Biochemist: What is the target, and where does the binder sit on it?

Structural biologist: It is a Rhodospirillales protein annotated as a putative Rickettsia 17 kDa surface antigen, possibly just one domain of it. The site is mostly a face of beta strands, where small and hydrophobic residues lie among charged ones, bordered by loops. The structures and outcomes here are all computed, and no affinity is measured.

Biochemist: The binder is a nanobody, and residues are numbered sequentially along each chain, without an antibody numbering scheme.

The target sequence is: MDAADNAGLQGALRQVAAKPVDEVVGWANPDSGKRGAVKILRDGYDSDNRPCREFHSVVILDKLYQHATGFLCRQPDGAWEVADLREFPLFRRPD

The starting nanobody is: QVQLQESGGGLVQPGGSLRLSCAASGSIFSNALMGWYRQAPGKQRELVAAITPQGSASYADSVKGRFTISRDNAKNTVYLQMNSLKPEDTAVYYCTAFIYDDEYDYWGQGTQVTVSS

Computed backbone of the complex, before any changes:
Amino acid sequence: MDAADNAGLQGALRQVAAKPVDEVVGWANPDSGKRGAVKILRDGYDSDNRPCREFHSVVILDKLYQHATGFLCRQPDGAWEVADLREFPLFRRPD
Amino acid sequence: QVQLQESGGGLVQPGGSLRLSCAASGSIFSNALMGWYRQAPGKQRELVAAITPQGSASYADSVKGRFTISRDNAKNTVYLQMNSLKPEDTAVYYCTAFIYDDEYDYWGQGTQVTVSS
Repeated sequence: MDAADNAGLQGALRQVAAKPVDEVVGWANPDSGKRGAVKILRDGYDSDNRPCREFHSVVILDKLYQHATGFLCRQPDGAWEVADLREFPLFRRPD
Repeated sequence: QVQLQESGGGLVQPGGSLRLSCAASGSIFSNALMGWYRQAPGKQRELVAAITPQGSASYADSVKGRFTISRDNAKNTVYLQMNSLKPEDTAVYYCTAFIYDDEYDYWGQGTQVTVSS
């Protein structure tokens, strides 16, 4: 992930934090060839009663895919921060 | 299965313009990450433009300012407006759709664009 890829992903996460469950927010970086998407799976609270939203993410490079799940949790300053990120192994889709 | 059909390719002089169209089948087009790739003979295919479900467009540096991607969700169609065409833009152009729930990119058959004097 280069800096533009990370900016795209972070922008998508900021947008999706305000979206209904299952609404997809995408991003792309044509110069790196990477694309991705995120969506919210469910709402809840962490152990400190902060609002959290579980998300799913995919990053795509050609036929290679990386999935991740994690939480966006509301911080005291009002920002959403990523917590408990779990990345799955890369896999290649068959043709 | 989603089907994509490109049209609008052809032969054009340098500096000319073409508008590519990509018609998509399927009811979930509005959530698709749409894109245009190109591939010249003997080269790796490259992503030249993408448009998100939210309508945000991104471009490769080699085409910024000359190409515009847009989508019409009511018609399930994506467009690529190609202005100020150069010989290095000569390639087969492919429309693609990434459908999140399928976790799969669908591809059209491609349309040839040739820029030559």

The first mutant combines L33P and D105N. What is the predicted verdict: tighter, looser or the same?

Structural biologist: Much looser. In the starting design, Leu33 in CDR1 rests against the target's Arg35, while Asp105 in CDR3 forms a salt bridge with that arginine and a hydrogen bond from its own backbone to the target's Tyr65. The mutant has no reliable bound position. Asparagine removes the charge and proline may distort the strand, so either could be responsible.

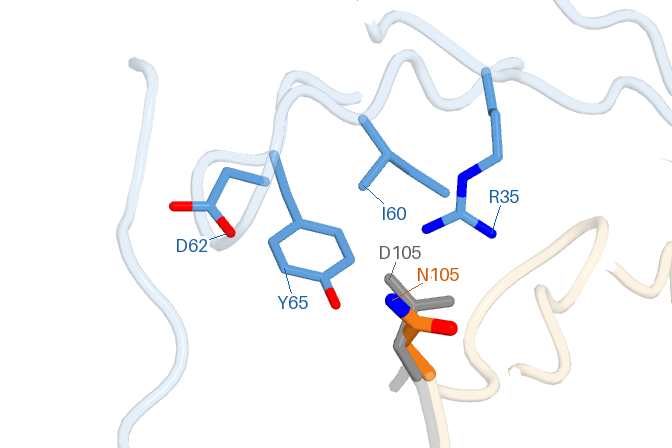
D105N overlaid on the earlier pose near target Arg35, Ile60, Asp62 and Tyr65, with the old side chain gray, the new one orange and target residues blue. Only one of the repeated predictions is pictured each time, with dashes for its possible hydrogen bonds; the text counts only contacts that most of the models share.

Biochemist: Is the mutant with F98P and Y104L predicted to outperform the starting design?

Structural biologist: No, it underperforms badly. Both positions are in CDR3: Phe98 covers the target's Val58, Ile60 and Tyr65, and Tyr104 lies against its Arg93. With both rings gone, the predicted docking becomes uncertain. Lost hydrophobic contact and a backbone constrained by proline are plausible causes that this pair cannot separate.

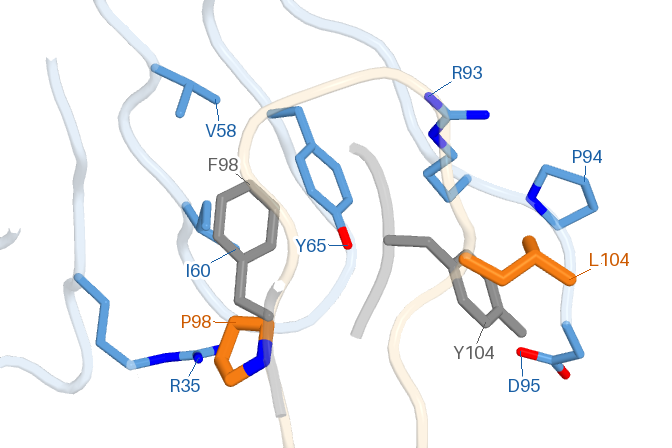
F98P and Y104L overlaid on the earlier pose, with target Val58, Ile60, Tyr65 and Arg93.

Biochemist: What is the expected binding outcome of P53I with D102S?

Structural biologist: A reduction. Pro53 in CDR2 only grazes the target's Val24 and Gly26, and isoleucine grazes just Val24. In CDR3, Asp102 has a backbone hydrogen bond to the target's Arg93, whereas serine makes no lasting contact. The nanobody's Tyr37 also loses its hydrogen bond to the target's Arg35, which suggests a wider shift in the fit.

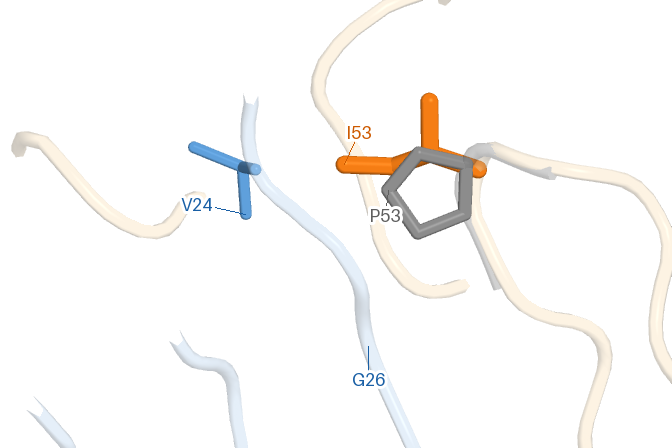
P53I beside target Val24 and Gly26.

Biochemist: Would A50M with D105Y be a predicted gain or loss?

Structural biologist: A large loss. Ala50 in CDR2 just reaches the target's Ala28, and methionine may crowd that spot. Tyrosine at 105 cannot reproduce aspartate's salt bridge to the target's Arg35. No dependable arrangement emerges, so both explanations remain inferences.

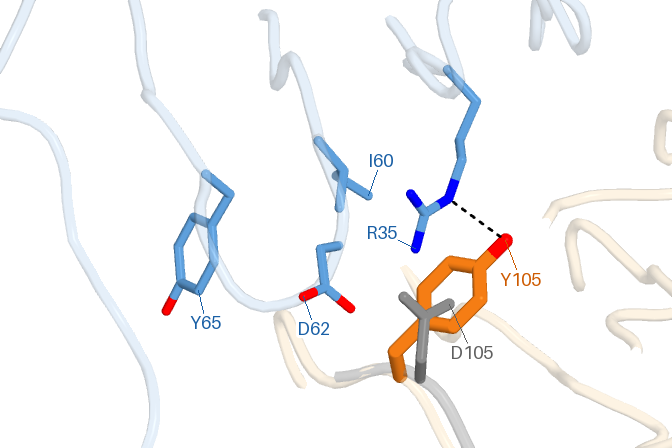
D105Y near target Arg35, Ile60, Asp62 and Tyr65.

Biochemist: How does L33Y with Y100R fare in the prediction?

Structural biologist: Far worse, with no convincing placement on the target. Tyr100 in CDR3 normally nestles among the target's Val24, Ala37, Lys39, His56 and Val58, and hydrogen bonds to His56. Arginine would put a positive charge into that partly hydrophobic pocket, next to a lysine. Replacing Leu33 with a bulky ring beside the target's Arg35 could also contribute.

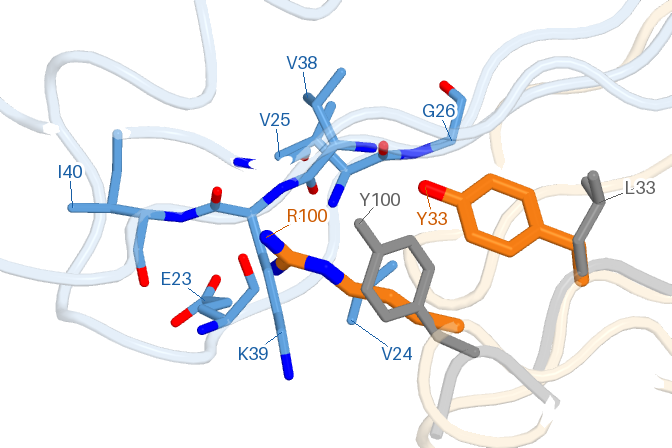
Y100R and L33Y overlaid on the earlier pose, with target Val24, Gly26, Lys39 and His56.

Biochemist: Is D102E likely to strengthen binding?

Structural biologist: No, it is probably neutral. Glutamate keeps the charge but only brushes the target's Arg93, giving up Asp102's backbone hydrogen bond. That bond appears dispensable here, so its loss alone is a weak explanation for the earlier P53I and D102S result. The starting nanobody remains the best design so far.

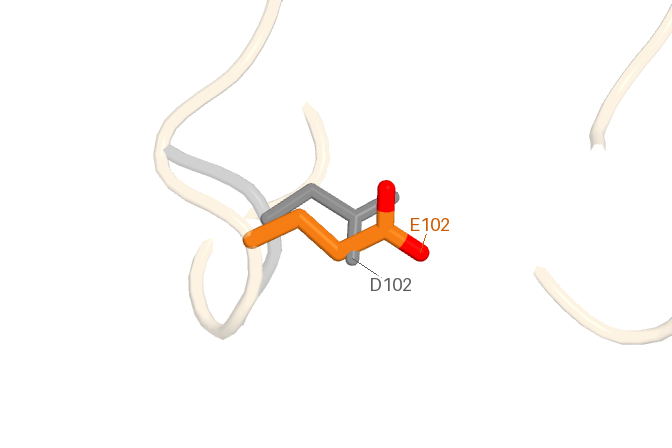
D102E, with no target residue close enough to be drawn.

Biochemist: Does Q54F come out tighter, looser or the same?

Structural biologist: Much looser, by prediction. Gln54 in CDR2 hydrogen bonds to the backbone of the target's Val24 and Gly26 and lies against Val25. Phenylalanine's ring cannot make those bonds, and the modelled complex becomes unreliable. Since this is a single change, it points directly to position 54, where the target's backbone seems to need a polar partner.

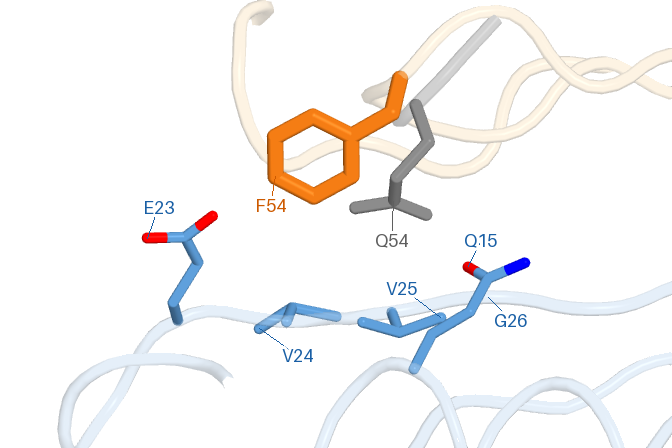
Q54F near target Gln15, Val24, Val25 and Gly26.

Biochemist: Is Q54I with E103Q expected to outperform the best design so far?

Structural biologist: No, it underperforms. Isoleucine at 54 gives up the bonds to the target's backbone and makes only a glancing contact with its Gln15. In CDR3, glutamine at 103 keeps glutamate's hydrogen bond and packing with the target's His67, but loses the salt bridge and backbone hydrogen bond to Arg93. The result fits a polar preference at 54, though either change could cost binding.

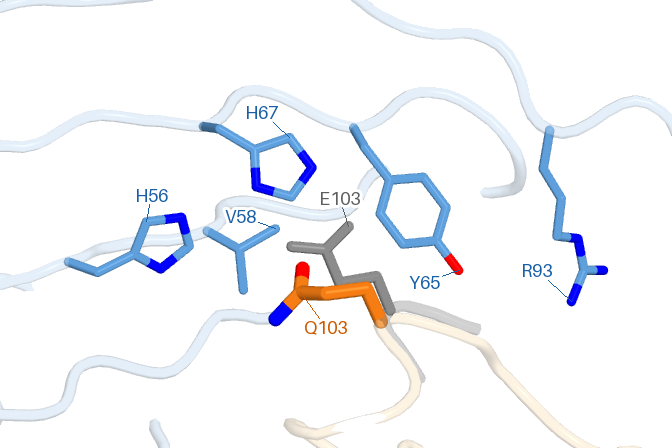
E103Q near target Tyr65, His67 and Arg93.

Biochemist: What is the predicted outcome of N31G with Y100V?

Structural biologist: A reduction. Position 31 in CDR1 skims the target's Val24 as either asparagine or glycine. Valine at 100 still meets Val24, but loses tyrosine's contacts with Ala37, Lys39, His56 and Val58. An underfilled pocket is the likelier cause, although glycine could also loosen CDR1.

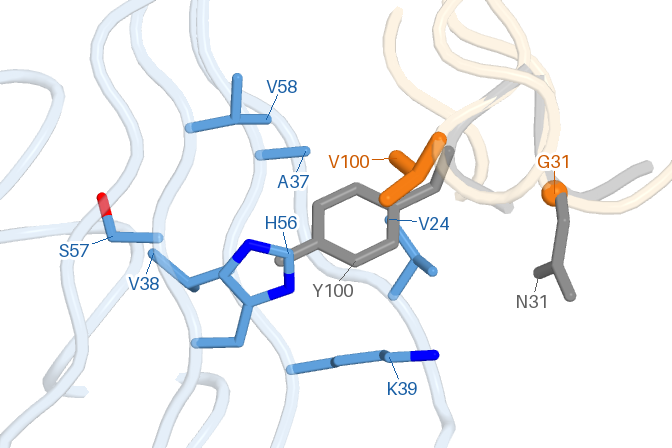
Y100V and N31G, with target Val24, Ala37, Lys39, His56 and Val58.

Biochemist: Would D105E be a gain or a loss?

Structural biologist: A predicted gain, and it becomes the best design so far. Glutamate keeps the salt bridge to the target's Arg35 and the backbone hydrogen bond to Tyr65. In the framework, Arg45 is no longer close to the target's like-charged Lys63, while Leu47 loses contact with Arg35. The extra methylene may allow a more comfortable salt bridge, and reduced repulsion may help, but the contacts don't settle the reason.

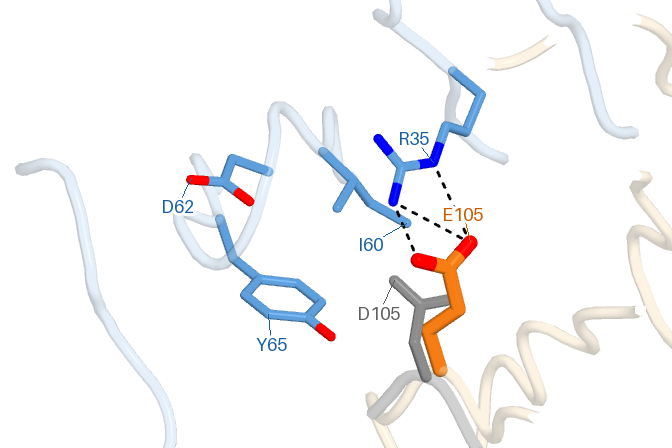
D105E near target Arg35, Ile60, Asp62 and Tyr65.

Biochemist: How does adding D101E fare against that design?

Structural biologist: About equally in predicted binding, so it is not kept. Asp101 in CDR3 forms a salt bridge with the target's Lys39, whereas glutamate makes only slight contact with Val24. The nanobody's Phe98 also loses contact with the target's Tyr65. The salt bridge may be worth little because water competes for those charges.

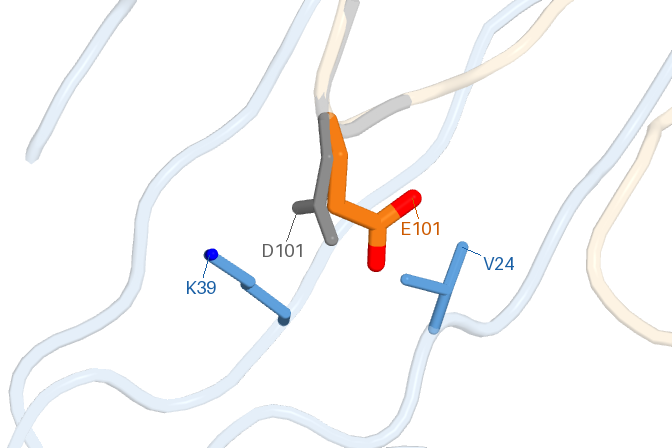
D101E beside target Val24 and Lys39.

Biochemist: Is I99V with Y100F likely to strengthen binding?

Structural biologist: Yes, likely, and both changes are carried forward. Position 99 in CDR3 has no persistent target contact with either residue. Phe100 loses tyrosine's hydrogen bonds to the target's His56 but keeps its packing with Val24, Ala37, Val38, Lys39, His56 and Val58. The neighbouring Phe98 now reaches the target's Ala37 too. Alongside the valine and arginine mutants, this suggests that the pocket favors a ring and can do without the hydroxyl. Val99 may still contribute by adjusting the loop.

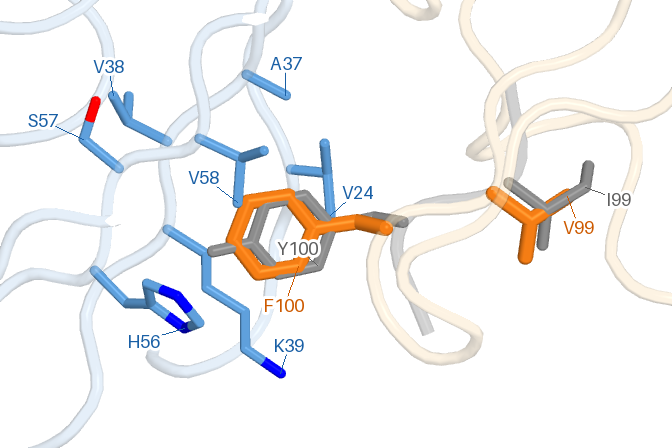
Y100F and I99V, with target Val24, Ala37, Val38, Lys39, His56 and Val58.

Biochemist: What is the predicted verdict on L33A with Y104P?

Structural biologist: Much looser. Alanine shortens the side chain that meets the target's Arg35, while proline removes the ring lying against Arg93 and restricts the CDR3 backbone. The mutant has no trustworthy docked structure, and I cannot divide the blame between the changes.

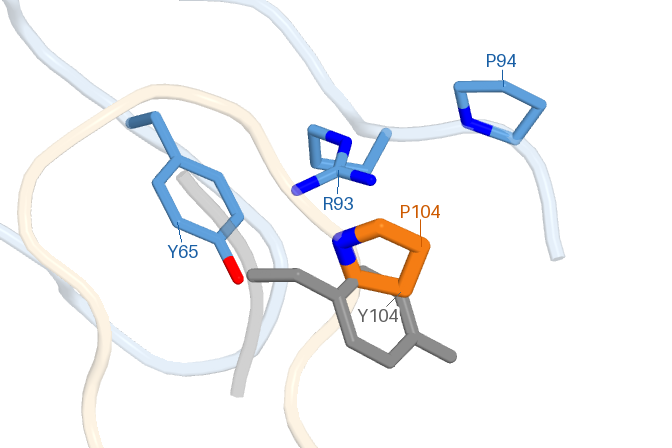
Y104P overlaid on the earlier pose near target Tyr65, Arg93 and Pro94.

Biochemist: Is L33M with D102W predicted to outperform the best design so far?

Structural biologist: No, it falls far short. Met33 keeps contact with the target's Arg35 and adds Gly26. Trp102 settles against the target's His56, His67 and Phe88, where aspartate was only brushing Arg93. Elsewhere the nanobody's Phe100 gains Ser57 and its Tyr104 gains Pro94, but its Gln54 loses the bond to Val24, its Phe98 loses Ala37, and its Glu103 stops packing against His67. The new bulk may disturb the existing fit, so added contacts need not mean better binding.

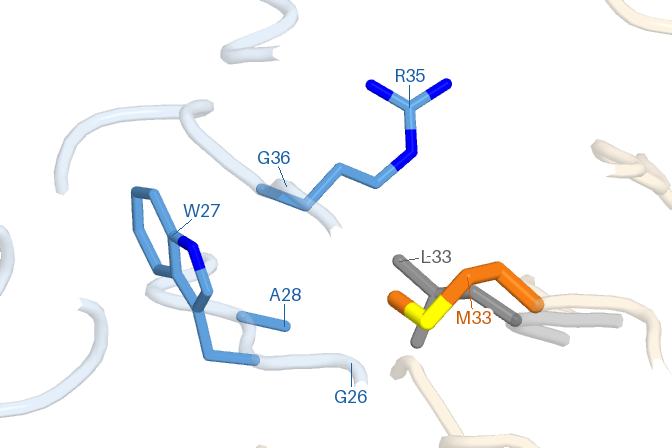
L33M near target Gly26, Trp27, Ala28, Arg35 and Gly36.

Biochemist: What is the expected outcome of M34I with S56T?

Structural biologist: An improvement, and both changes join the best design so far. Neither position 34 in CDR1 nor 56 in CDR2 holds a contact with the target before or after, so the contacts don't explain it. Both new residues are beta-branched and might steady the nanobody's strands, but that is conjecture.

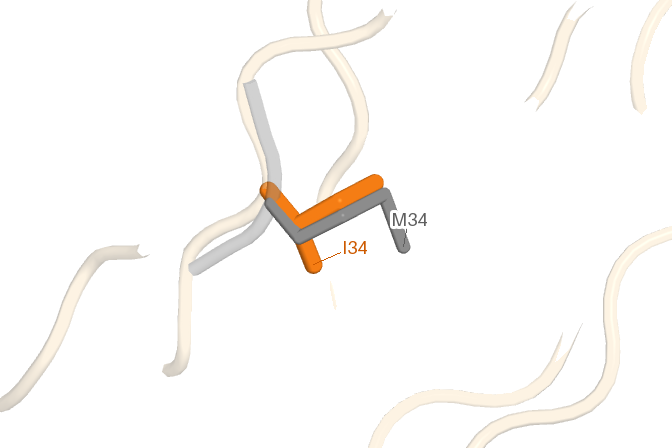
M34I, with no target residue close enough to be drawn.

Biochemist: Would F98Y with E105D be a gain or a loss?

Structural biologist: A predicted loss. Tyr98 keeps the target's Val58, Ile60 and Tyr65 but loses Ala37. Asp105 leaves the target's Arg35 for salt bridges with Lys63 and Arg93, while still contacting Tyr65. The framework's Arg45 now pairs with the target's Asp95, suggesting that the nanobody shifts. Aspartate reaches Arg35 in the starting design, so its length alone cannot explain this, and the hydroxyl added beside a hydrophobic patch may matter too.

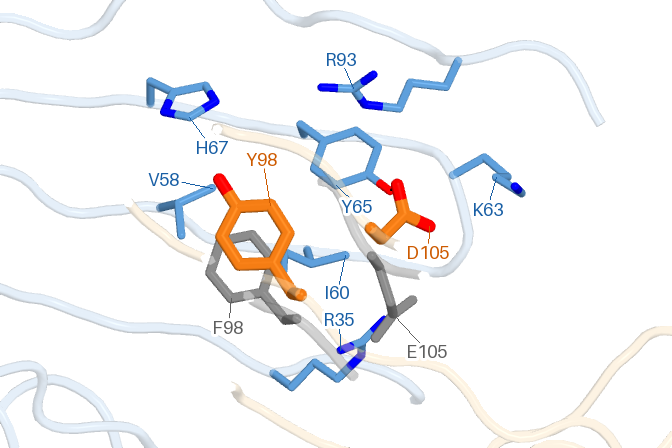
F98Y and E105D, with target Arg35, Val58, Ile60, Lys63, Tyr65 and Arg93.

Biochemist: How does Y59D fare in the prediction?

Structural biologist: Worse, so it is not kept. Tyr59 in CDR2 lightly touches the target's Pro30 and Asp31, and aspartate touches only Pro30. The nanobody's Ala60 gains contact with that proline, while its Asp102 loses the backbone bond to the target's Arg93. Those differences explain little. Extra negative charge near the target's Asp31, or loss of a ring that supports the nanobody's fold, may be the cause.

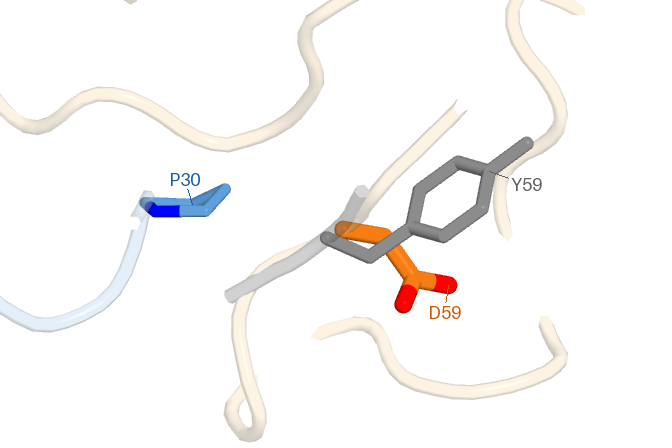
Y59D beside target Pro30.

Biochemist: Which design is best overall?

Structural biologist: The one carrying M34I, S56T, I99V, Y100F and D105E. It is predicted to bind far better than the start, with a confidently modelled interface.

Its sequence is: QVQLQESGGGLVQPGGSLRLSCAASGSIFSNALIGWYRQAPGKQRELVAAITPQGTASYADSVKGRFTISRDNAKNTVYLQMNSLKPEDTAVYYCTAFVFDDEYEYWGQGTQVTVSS

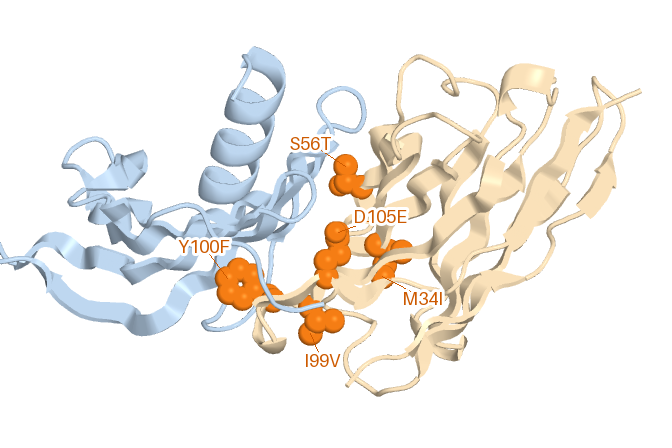
The whole final complex, with the target pale blue, the nanobody pale orange and side chains that differ from the start as orange spheres.

Biochemist: So what does this target want from a binder?

Structural biologist: The predictions favor hydrophobic rings at the centre of CDR3: Phe98 over the target's Ala37, Val58, Ile60 and Tyr65, and Phe100 in the pocket between Val24, Lys39 and His56. Around them, they favor an acid at 105, preferably glutamate, for the target's Arg35, and Gln54 as a polar partner for its backbone at Gly26. The changes at 105 and 54 give the clearest evidence, because each position is also changed alone.

The nanobody's Leu33 and Tyr37 also meet Arg35, and its Glu103 and Tyr104 engage the His67 and Arg93 side of the site. Keeping them is prudent, although none is changed alone. Positions 101 and 102 tolerate either acid, and Ile34, Thr56 and Val99 belong to favored pairs despite making no steady contact.

The predictions argue against a hydrophobic residue at 54 and against aspartate at 59. With less certainty, because the changes come in pairs, they also disfavor a small or positive side chain at 100, an uncharged one at 105, tryptophan at 102, and proline at 33, 98 or 104.